Client: The target is a TPR repeat-containing protein from Oscillatoriales: MLSSRRSQKKKVASKTDPISHYRHLLQASPNNPDLHQELGQLLHSQGQTQLAIAHYQKAIDLQPGPVHLWFYRNLGEAMVTDEHSRRP

The starting minibinder is: SAKKKDIEKQAEKAKEAIKKGKPENYIIQPPGKRKPGTQIILTVVEGAKAAEVLEKYLKKKRPNVIVVDANDEKEVDKAVEKAVKKALAQ

Co-folded model of the target and the binder:
């Protein structure tokens, strides 16, 4: 029983905090469009829609050619969500 | 011409698929080189507001991307026609 309470102290900065994980990866590879896309999806799912938009925009801007269809669709959905949340 | 017939065939496939509601990008590739900036991309969203805001964001950044509201058949027809014109101009 004693070990089960202490195992929760090891979850600080664990893989169960995926936003911090992607921020760390972005420090090493700041121009990786897939990392920005993934972080945007996580931020959007947590209701941080304005931050998600910024990362989706960055992911698109980092790609000079055609991008995966999900980049445009995710950005559009987040932009609509943002317009609704900006109205009290 | 062969180029025009090929582009129109691709456009008709895209129009049919959009009207069936498949959420994806539809690519119309002019014949010849496969270079960045030569493909015309129909990006499908659901909702006129989503299409409006996304198109405003993209129109200077990605002029070969055409945003279309899948729920508005008149806009699908217009978007596909615009894509054909852009592809023929390549």
């Amino acid at each position: 029983m004693l070990s089960s309470r202490r195992s929760q102290k090891k979850k600080v900065a664990s893989k169960t905090d995926p936003i911090s994980h992607y921020r760390h990866l972005l420090q090493a590879s700041p121009n990786n469009p897939d990392l920005h896309q993934e972080l945007g999806q996580l931020l959007h799912s947590q209701g941080q829609t304005q931050l998600a938009i910024a990362h989706y925009q960055k992911a698109i801007d980092l790609q000079p050619g055609p991008v995966h269809l999900w980049f445009y669709r995710n950005l559009g959905e987040a932009m609509v969500t943002d317009e609704h949340s900006r109205r009290p | 011409s062969a180029k025009k017939k090929d582009i129109e065939k691709q456009a008709e496939k895209a129009k049919e698929a959009i009207k069936k509601g498949k959420p994806e990008n539809y690519i119309i590739q002019p014949p010849g080189k496969r270079k960045p900036g030569t493909q015309i991309i129909l990006t499908v969203v659901e909702g006129a507001k989503a299409a409006e805001v996304l198109e405003k964001y993209l129109k200077k950044k990605r002029p070969n991307v055409i945003v279309v509201d899948a729920n508005d058949e008149k806009e699908v027809d217009k978007a596909v026609e615009k894509a054909v014109k852009k592809a023929l101009a390549q």

Consultant: All structures and effects discussed here are computed predictions, and real binding may differ.

Client: What does Y57I do to the binder?

Consultant: Tyr57, on the binder's second helix, rests against target Gln57, Leu75 and Met79. Predicted affinity decreases with isoleucine, and no reliable binding arrangement emerges. The smaller, branched side chain probably cannot cover the same surface.

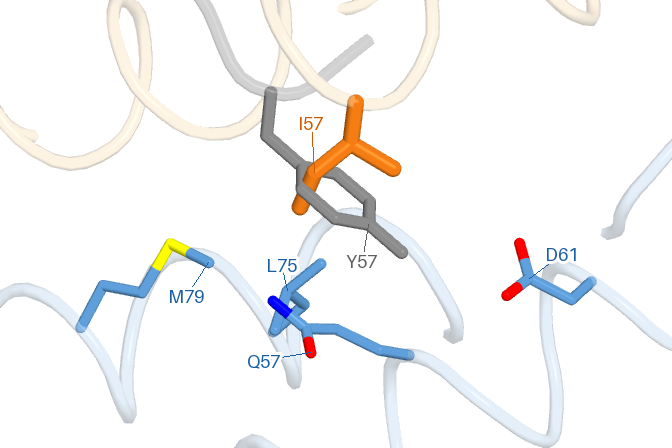
Y57I near target Gln57, Asp61, Leu75 and Met79, with the old side chain gray, the new one orange and target residues blue. Here and below, any dashes link polar atoms that lie close in one sampled model; the text goes by what most predictions agree on, which may be fewer bonds.

Client: And Y57E, at the same site?

Consultant: Predicted affinity decreases here too, so the starting design remains the current lead. The binder's placement is uncertain, but a charge likely suits target Leu75 and Met79 poorly.

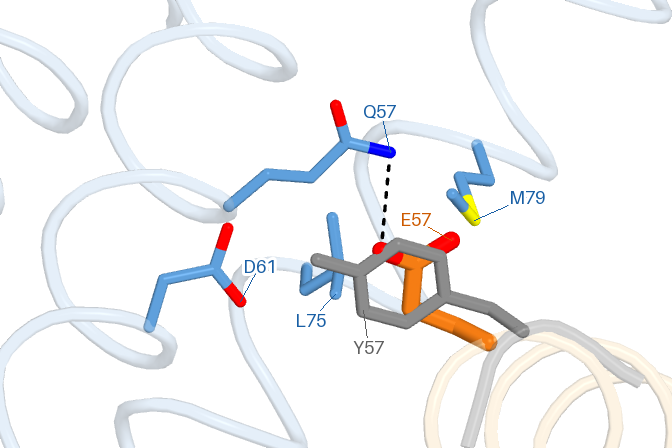
Y57E near target Gln57, Asp61, Leu75 and Met79.

Client: What about P23L+I41T+V45Q?

Consultant: Binder Pro23, in a loop, touches target Arg73. On the binder's second strand, Ile41 meets target Pro66, while Val45 has no consistent partner. Predicted affinity increases greatly, making this the current lead. Gln45 now lies against Arg73, whereas Leu23 only grazes target Leu69 and Arg73, and Thr41 grazes Pro66. Glutamine's reach may help, though this variant cannot separate the swaps.

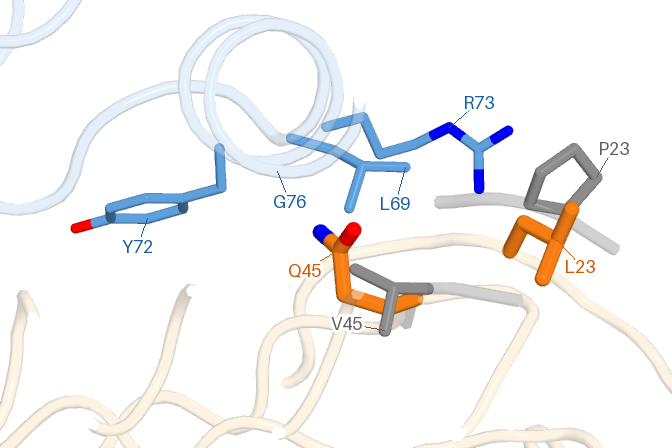
P23L and V45Q beside target Leu69, Tyr72, Arg73 and Gly76.

Client: What if Q45V alone replaces that glutamine next to target Arg73?

Consultant: Predicted affinity decreases, so Gln45 stays. Valine hardly reaches Arg73, and binder Glu46 loses its salt bridge to that arginine. Glutamine seems both to supply a contact and to support its neighbor's.

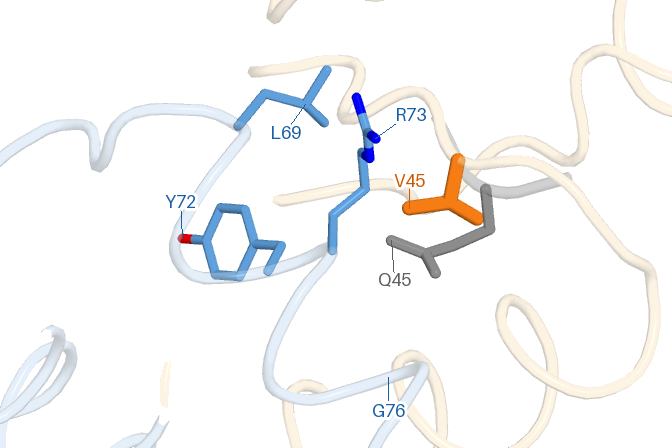
Q45V beside target Leu69, Tyr72, Arg73 and Gly76.

Client: How does E12K+Q29R+Q39N fare?

Consultant: Binder Glu12, in the first helix, and Gln29, in a loop, make no lasting target contact, and loop residue Gln39 just brushes target Pro66. Predicted affinity increases, and this variant becomes the current lead. None of the new residues steadily touches the target, so contacts do not explain the gain.

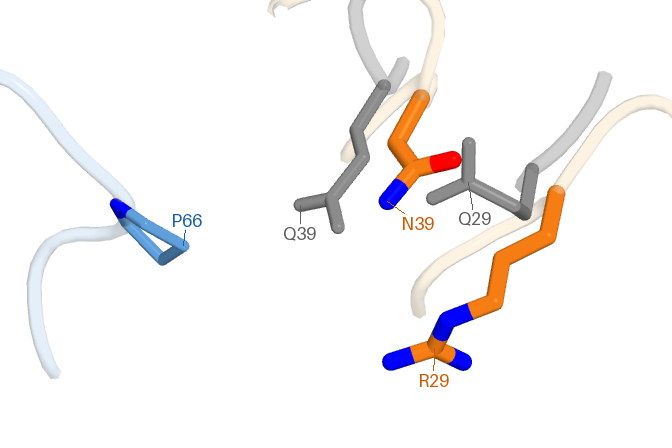
Q39N and Q29R, shown with target Pro66.

Client: What happens with L23P+N25A+A50V?

Consultant: Binder Leu23 grazes target Leu69 and Arg73, and Ala50, on the second helix, grazes target Gly76 and Val80. The binder's loop residue Asn25 hydrogen-bonds to the target's Val67 backbone and touches Leu69. Predicted affinity decreases sharply. Pro23 loses contact, Ala25 keeps only Leu69, and Val50 presses on Gly76 and Val80. Despite some new contacts elsewhere, binder Gln45 leaves Arg73 and binder Tyr57 loses a hydrogen bond to target Asp61. The added packing perhaps cannot repay the lost hydrogen bonds.

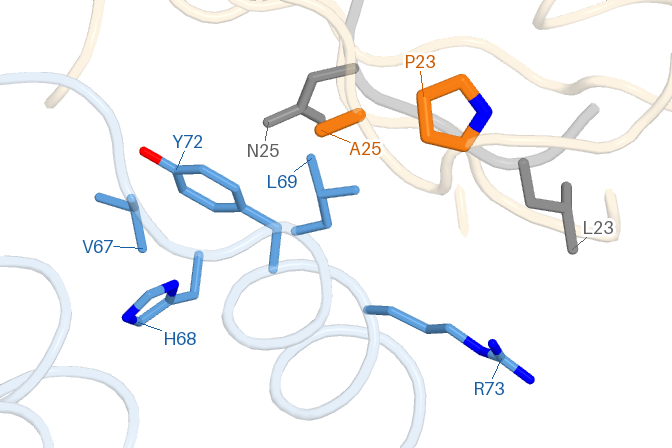
N25A and L23P near target Val67, His68, Leu69, Tyr72 and Arg73.

Client: And E46D+V53A+K61Q?

Consultant: Binder Glu46 and Lys61 form salt bridges with target Arg73 and Asp61 respectively, and binder Val53 touches target Met79. There is a large decrease in predicted affinity, with no dependable placement. A shorter acid, a smaller hydrophobic group and a missing charge could each contribute.

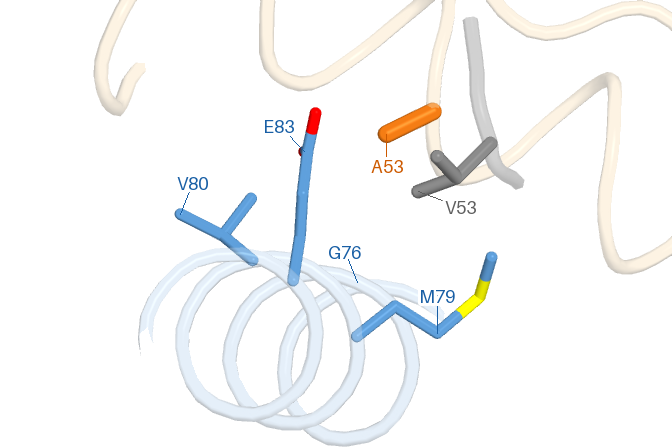
V53A near target Gly76, Met79, Val80 and Glu83.

Client: What does E46N+L54N+L58W do?

Consultant: Binder Glu46 pairs with target Arg73. On the second helix, Leu54 and Leu58 both sit against target Tyr72, with Leu54 also meeting target Leu75. Predicted affinity decreases steeply, and the complex is poorly defined. Plausible causes are the lost charge, a polar group in a hydrophobic patch and crowding by tryptophan.

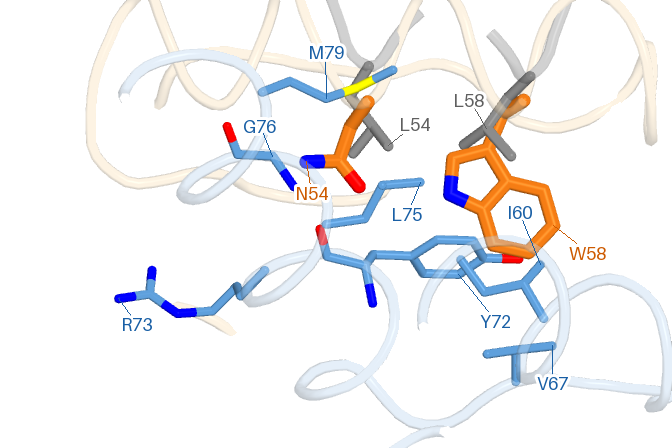
L54N and L58W overlaid on the current lead's pose, with target Ile60, Val67, Tyr72, Arg73, Leu75, Gly76 and Met79.

Client: How about V53L?

Consultant: Binder Val53 contacts only target Met79. With leucine, predicted affinity increases, and the swap joins the current lead. Leu53 keeps Met79 and adds target Val80 and Glu83, while binder Lys49 gains packing against Glu83. The longer side chain likely fills the space along this target helix better.

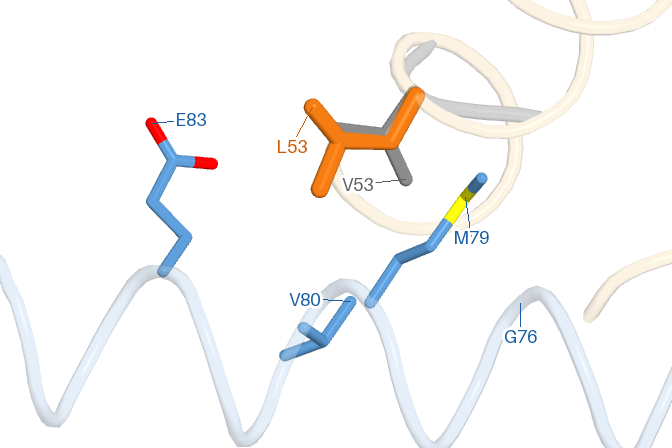
V53L near target Gly76, Met79, Val80 and Glu83.

Client: And L53N, replacing the leucine that makes those contacts?

Consultant: Predicted affinity decreases. Asn53 still touches target Met79 and hydrogen-bonds to Glu83, but loses Val80. Hydrophobic coverage appears to be worth more here than that bond, and Leu53 stays.

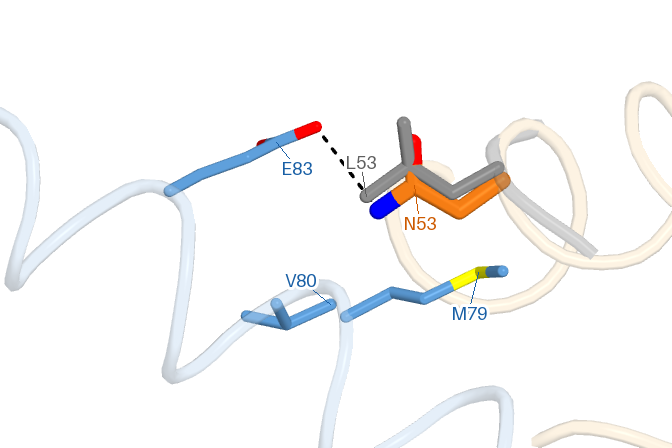
L53N near target Met79, Val80 and Glu83.

Client: What comes of L54F+L58M+K61E?

Consultant: The two binder leucines cover target Tyr72, Leu54 also meets Leu75, and binder Lys61 pairs with target Asp61. Predicted affinity decreases greatly, leaving no trustworthy arrangement. Glutamate may repel Asp61, and the new hydrophobic shapes may fit poorly around Tyr72.

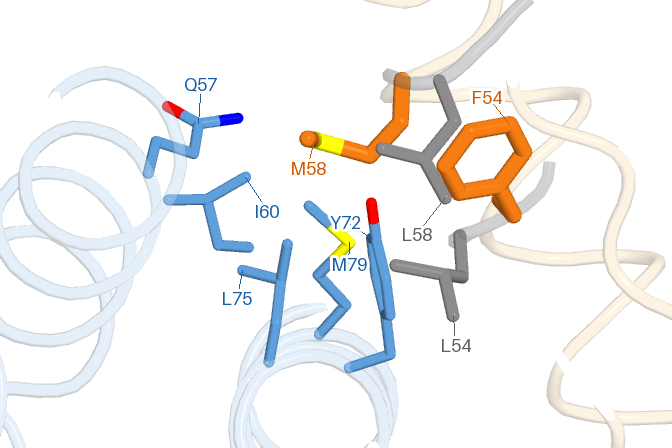
L54F and L58M near target Gln57, Ile60, Tyr72, Leu75 and Met79.

Client: What about L23W+E46Y+A50Q?

Consultant: Binder Leu23 skims target Leu69 and Arg73, Glu46 pairs with that arginine, and Ala50 sits against target Gly76. This variant brings a large decrease in predicted affinity. Trp23 lies against Leu69 and Arg73, and Gln50 reaches target Glu77 and Val80, but Tyr46 has no stable partner. Binder Gln45 also loses a hydrogen bond to the target's Tyr72 backbone. Extra bulk seems a poor substitute for those polar links.

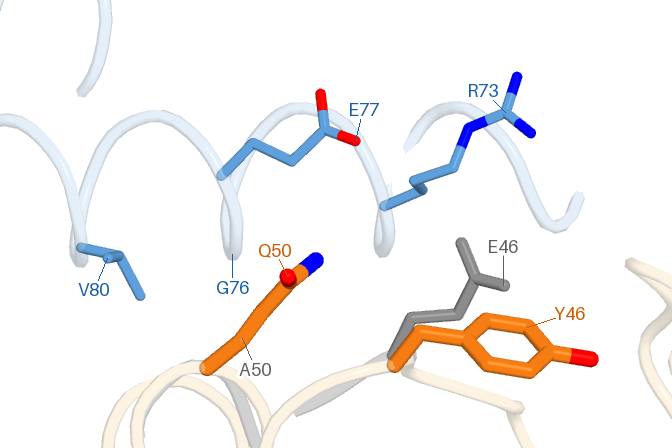
A50Q and E46Y near target Arg73, Gly76, Glu77 and Val80.

Client: And Q45V+R62S+V65A?

Consultant: Binder Gln45 engages the target's Tyr72 backbone and Arg73. Binder Arg62, in a loop, hydrogen-bonds to the backbone of target Ile60, Gln63 and Gly65, while Val65, on the binder's third strand, touches Tyr72. Predicted affinity decreases sharply, and the binder finds no clear position. Q45V was already unfavorable alone, and serine is probably too short to replace arginine's bonds.

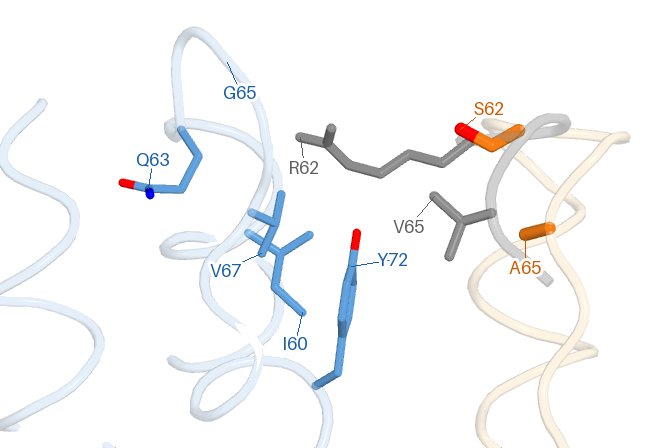
R62S and V65A near target Ile60, Gln63, Gly65, Val67 and Tyr72.

Client: What does T43V change?

Consultant: Thr43, on the binder's second strand, lies against target Tyr72. Predicted affinity decreases greatly. Val43 keeps that contact, but binder Val65 loses its own with Tyr72. Since threonine and valine are similar in size, the hydroxyl may help set the local geometry, though the contacts do not show how.

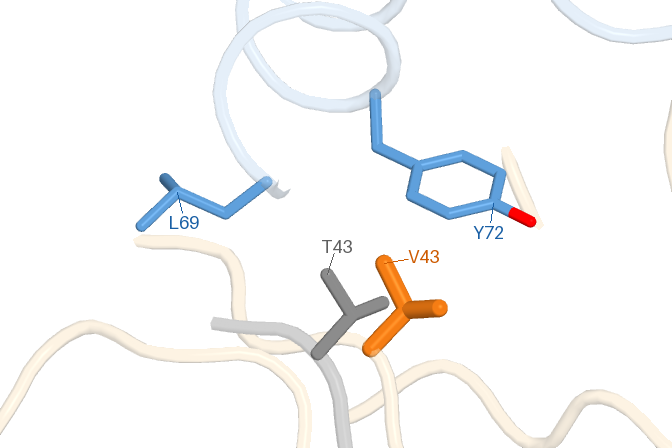
T43V beside target Leu69 and Tyr72.

Client: How does L23E+K49I+Y57K turn out?

Consultant: Binder Leu23 brushes target Leu69 and Arg73, and Lys49 touches target Val80 and forms a salt bridge with Glu83. Binder Tyr57 covers target Gln57, Leu75 and Met79 and bonds to Asp61. A steep decrease in predicted affinity follows, without a reliable complex. Losing the ring fits the earlier Tyr57 results, and losing the salt bridge may add to the cost.

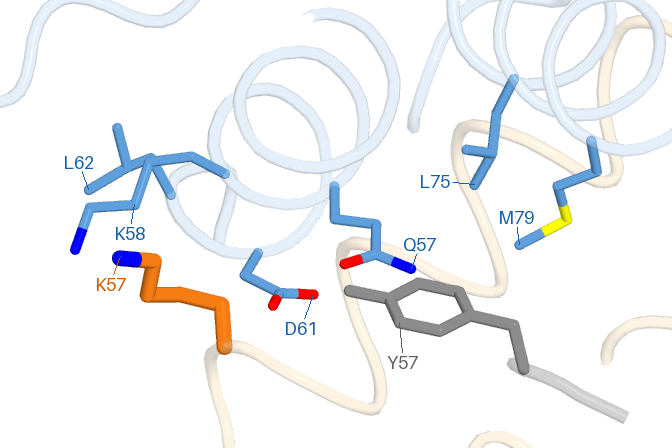
Y57K overlaid on the current lead's pose, with target Gln57, Lys58, Asp61, Leu62, Leu75 and Met79.

Client: What about N25A by itself?

Consultant: Binder Asn25 bonds to the target's Val67 backbone and leans on Leu69. With alanine, predicted affinity decreases greatly and the placement becomes uncertain. A methyl group cannot make that hydrogen bond, which suggests the amide anchors this loop.

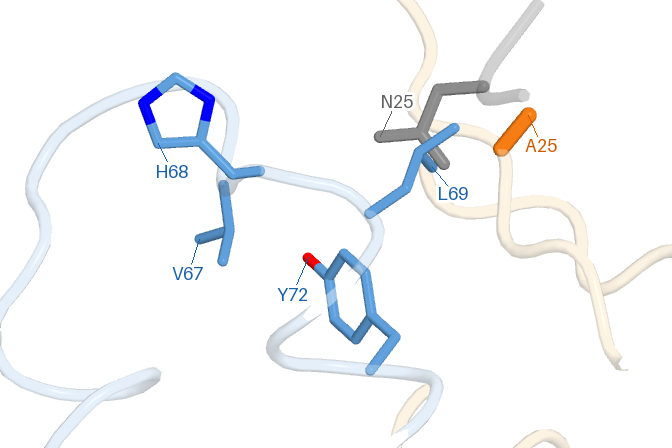
N25A near target Val67, His68, Leu69 and Tyr72.

Client: And N25A+L53K+Y57H?

Consultant: Besides that asparagine, this replaces binder Leu53, on target Met79, Val80 and Glu83, and binder Tyr57, on target Gln57, Asp61, Leu75 and Met79. Predicted affinity decreases sharply. Ala25 touches target Leu69, Lys53 pairs with Glu83, and His57 bonds to Gln57. The binder shifts, however, and its Thr43, Gln45 and Glu46 lose interactions with target Tyr72 and Arg73. The new polar contacts apparently cannot make up for the lost anchor and hydrophobic cover.

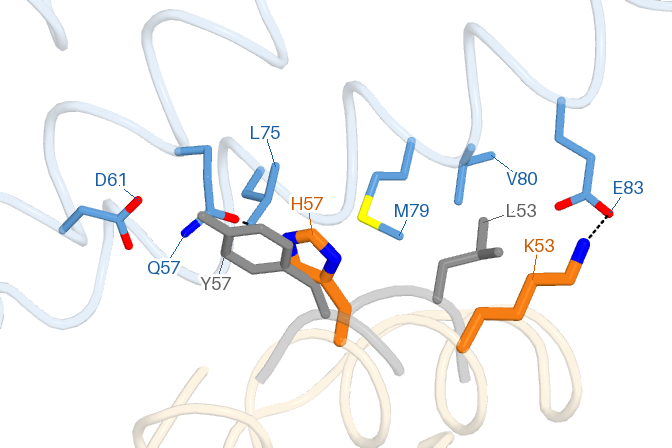
Y57H and L53K near target Gln57, Asp61, Leu75, Met79, Val80 and Glu83.

Client: What happens with N25I+T43V+K61V?

Consultant: Binder Asn25 bonds to target Val67, Thr43 meets target Tyr72, and Lys61 pairs with target Asp61. Predicted affinity decreases by a wide margin. Ile25 touches target Leu69 and Tyr72 without the backbone bond, and Val61 scarcely reaches Asp61. Val43 stays on Tyr72, but binder Val65 again loses it. These positions likely need their polar groups, although T43V alone was already very costly.

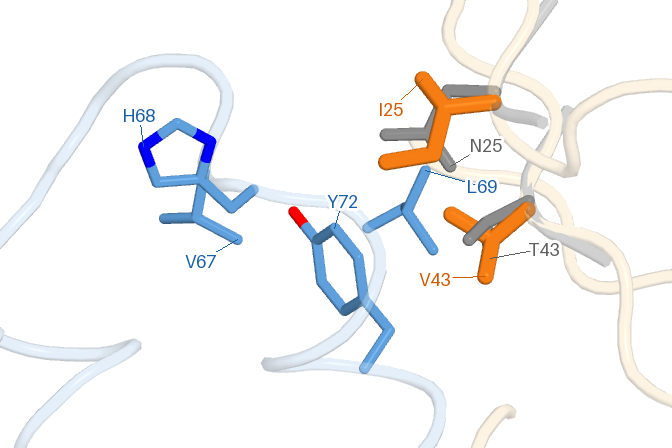
N25I and T43V near target Val67, His68, Leu69 and Tyr72.

Client: And E24R+N25L+K61V?

Consultant: Binder Glu24, in a loop, grazes target Leu69, while Asn25 and Lys61 make their links to target Val67 and Asp61. Predicted affinity decreases greatly, with no well-defined complex. Removing both polar links is a plausible cause, and the arginine's part is unknown.

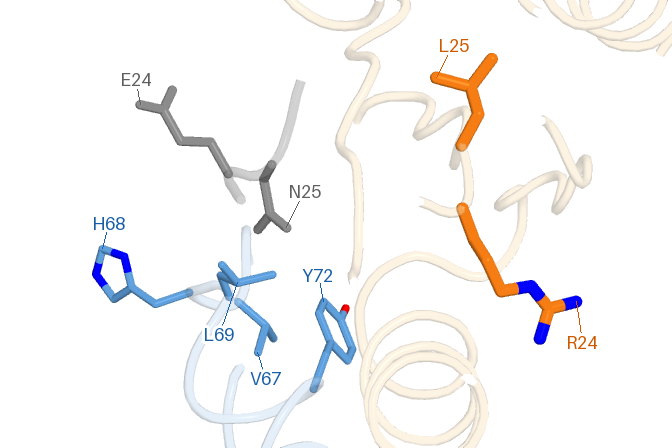
N25L and E24R overlaid on the current lead's pose, with target Val67, His68, Leu69 and Tyr72.

Client: Which design is best overall?

Consultant: The one carrying E12K+P23L+Q29R+Q39N+I41T+V45Q+V53L. Its interface is confidently modelled, and its predicted affinity is far above the starting design's: SAKKKDIEKQAKKAKEAIKKGKLENYIIRPPGKRKPGTNITLTVQEGAKAAELLEKYLKKKRPNVIVVDANDEKEVDKAVEKAVKKALAQ

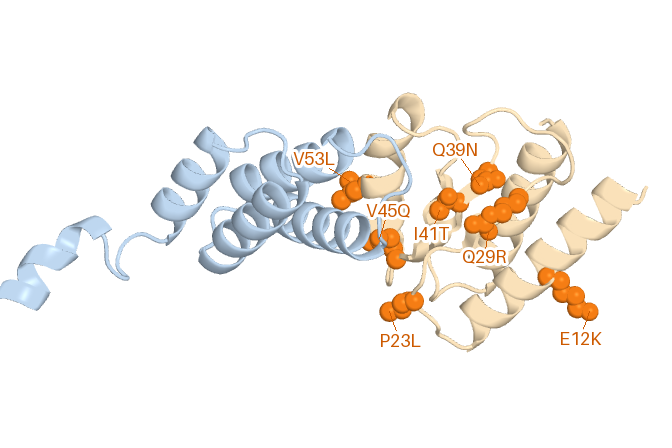
The final complex, with the target pale blue, the binder pale orange and side chains that differ from the start as orange spheres.

Client: So what does this target want from a binder?

Consultant: The predictions favor a hydrophobic helix face over target Tyr72, Leu75, Met79 and Val80, made of binder Leu53, Leu54, Leu58 and Tyr57. Binder Thr43 and Val65 also surround Tyr72, and little Ala50 fits against target Gly76.

Around that center, they favor side chains that hydrogen-bond to the target's backbone: binder Asn25 to Val67, Gln45 to Tyr72, and Arg62 to Ile60, Gln63 and Gly65. They also favor opposite charges, with binder Glu46, Lys49 and Lys61 facing target Arg73, Glu83 and Asp61 respectively.

Single swaps support binder Asn25, Thr43, Gln45, Leu53 and Tyr57 most directly, while the rest is inferred from contacts and combined swaps. The predictions argue against replacing the Tyr57 ring, making the hydrophobic face polar, or trading hydrogen bonds and salt bridges for extra bulk.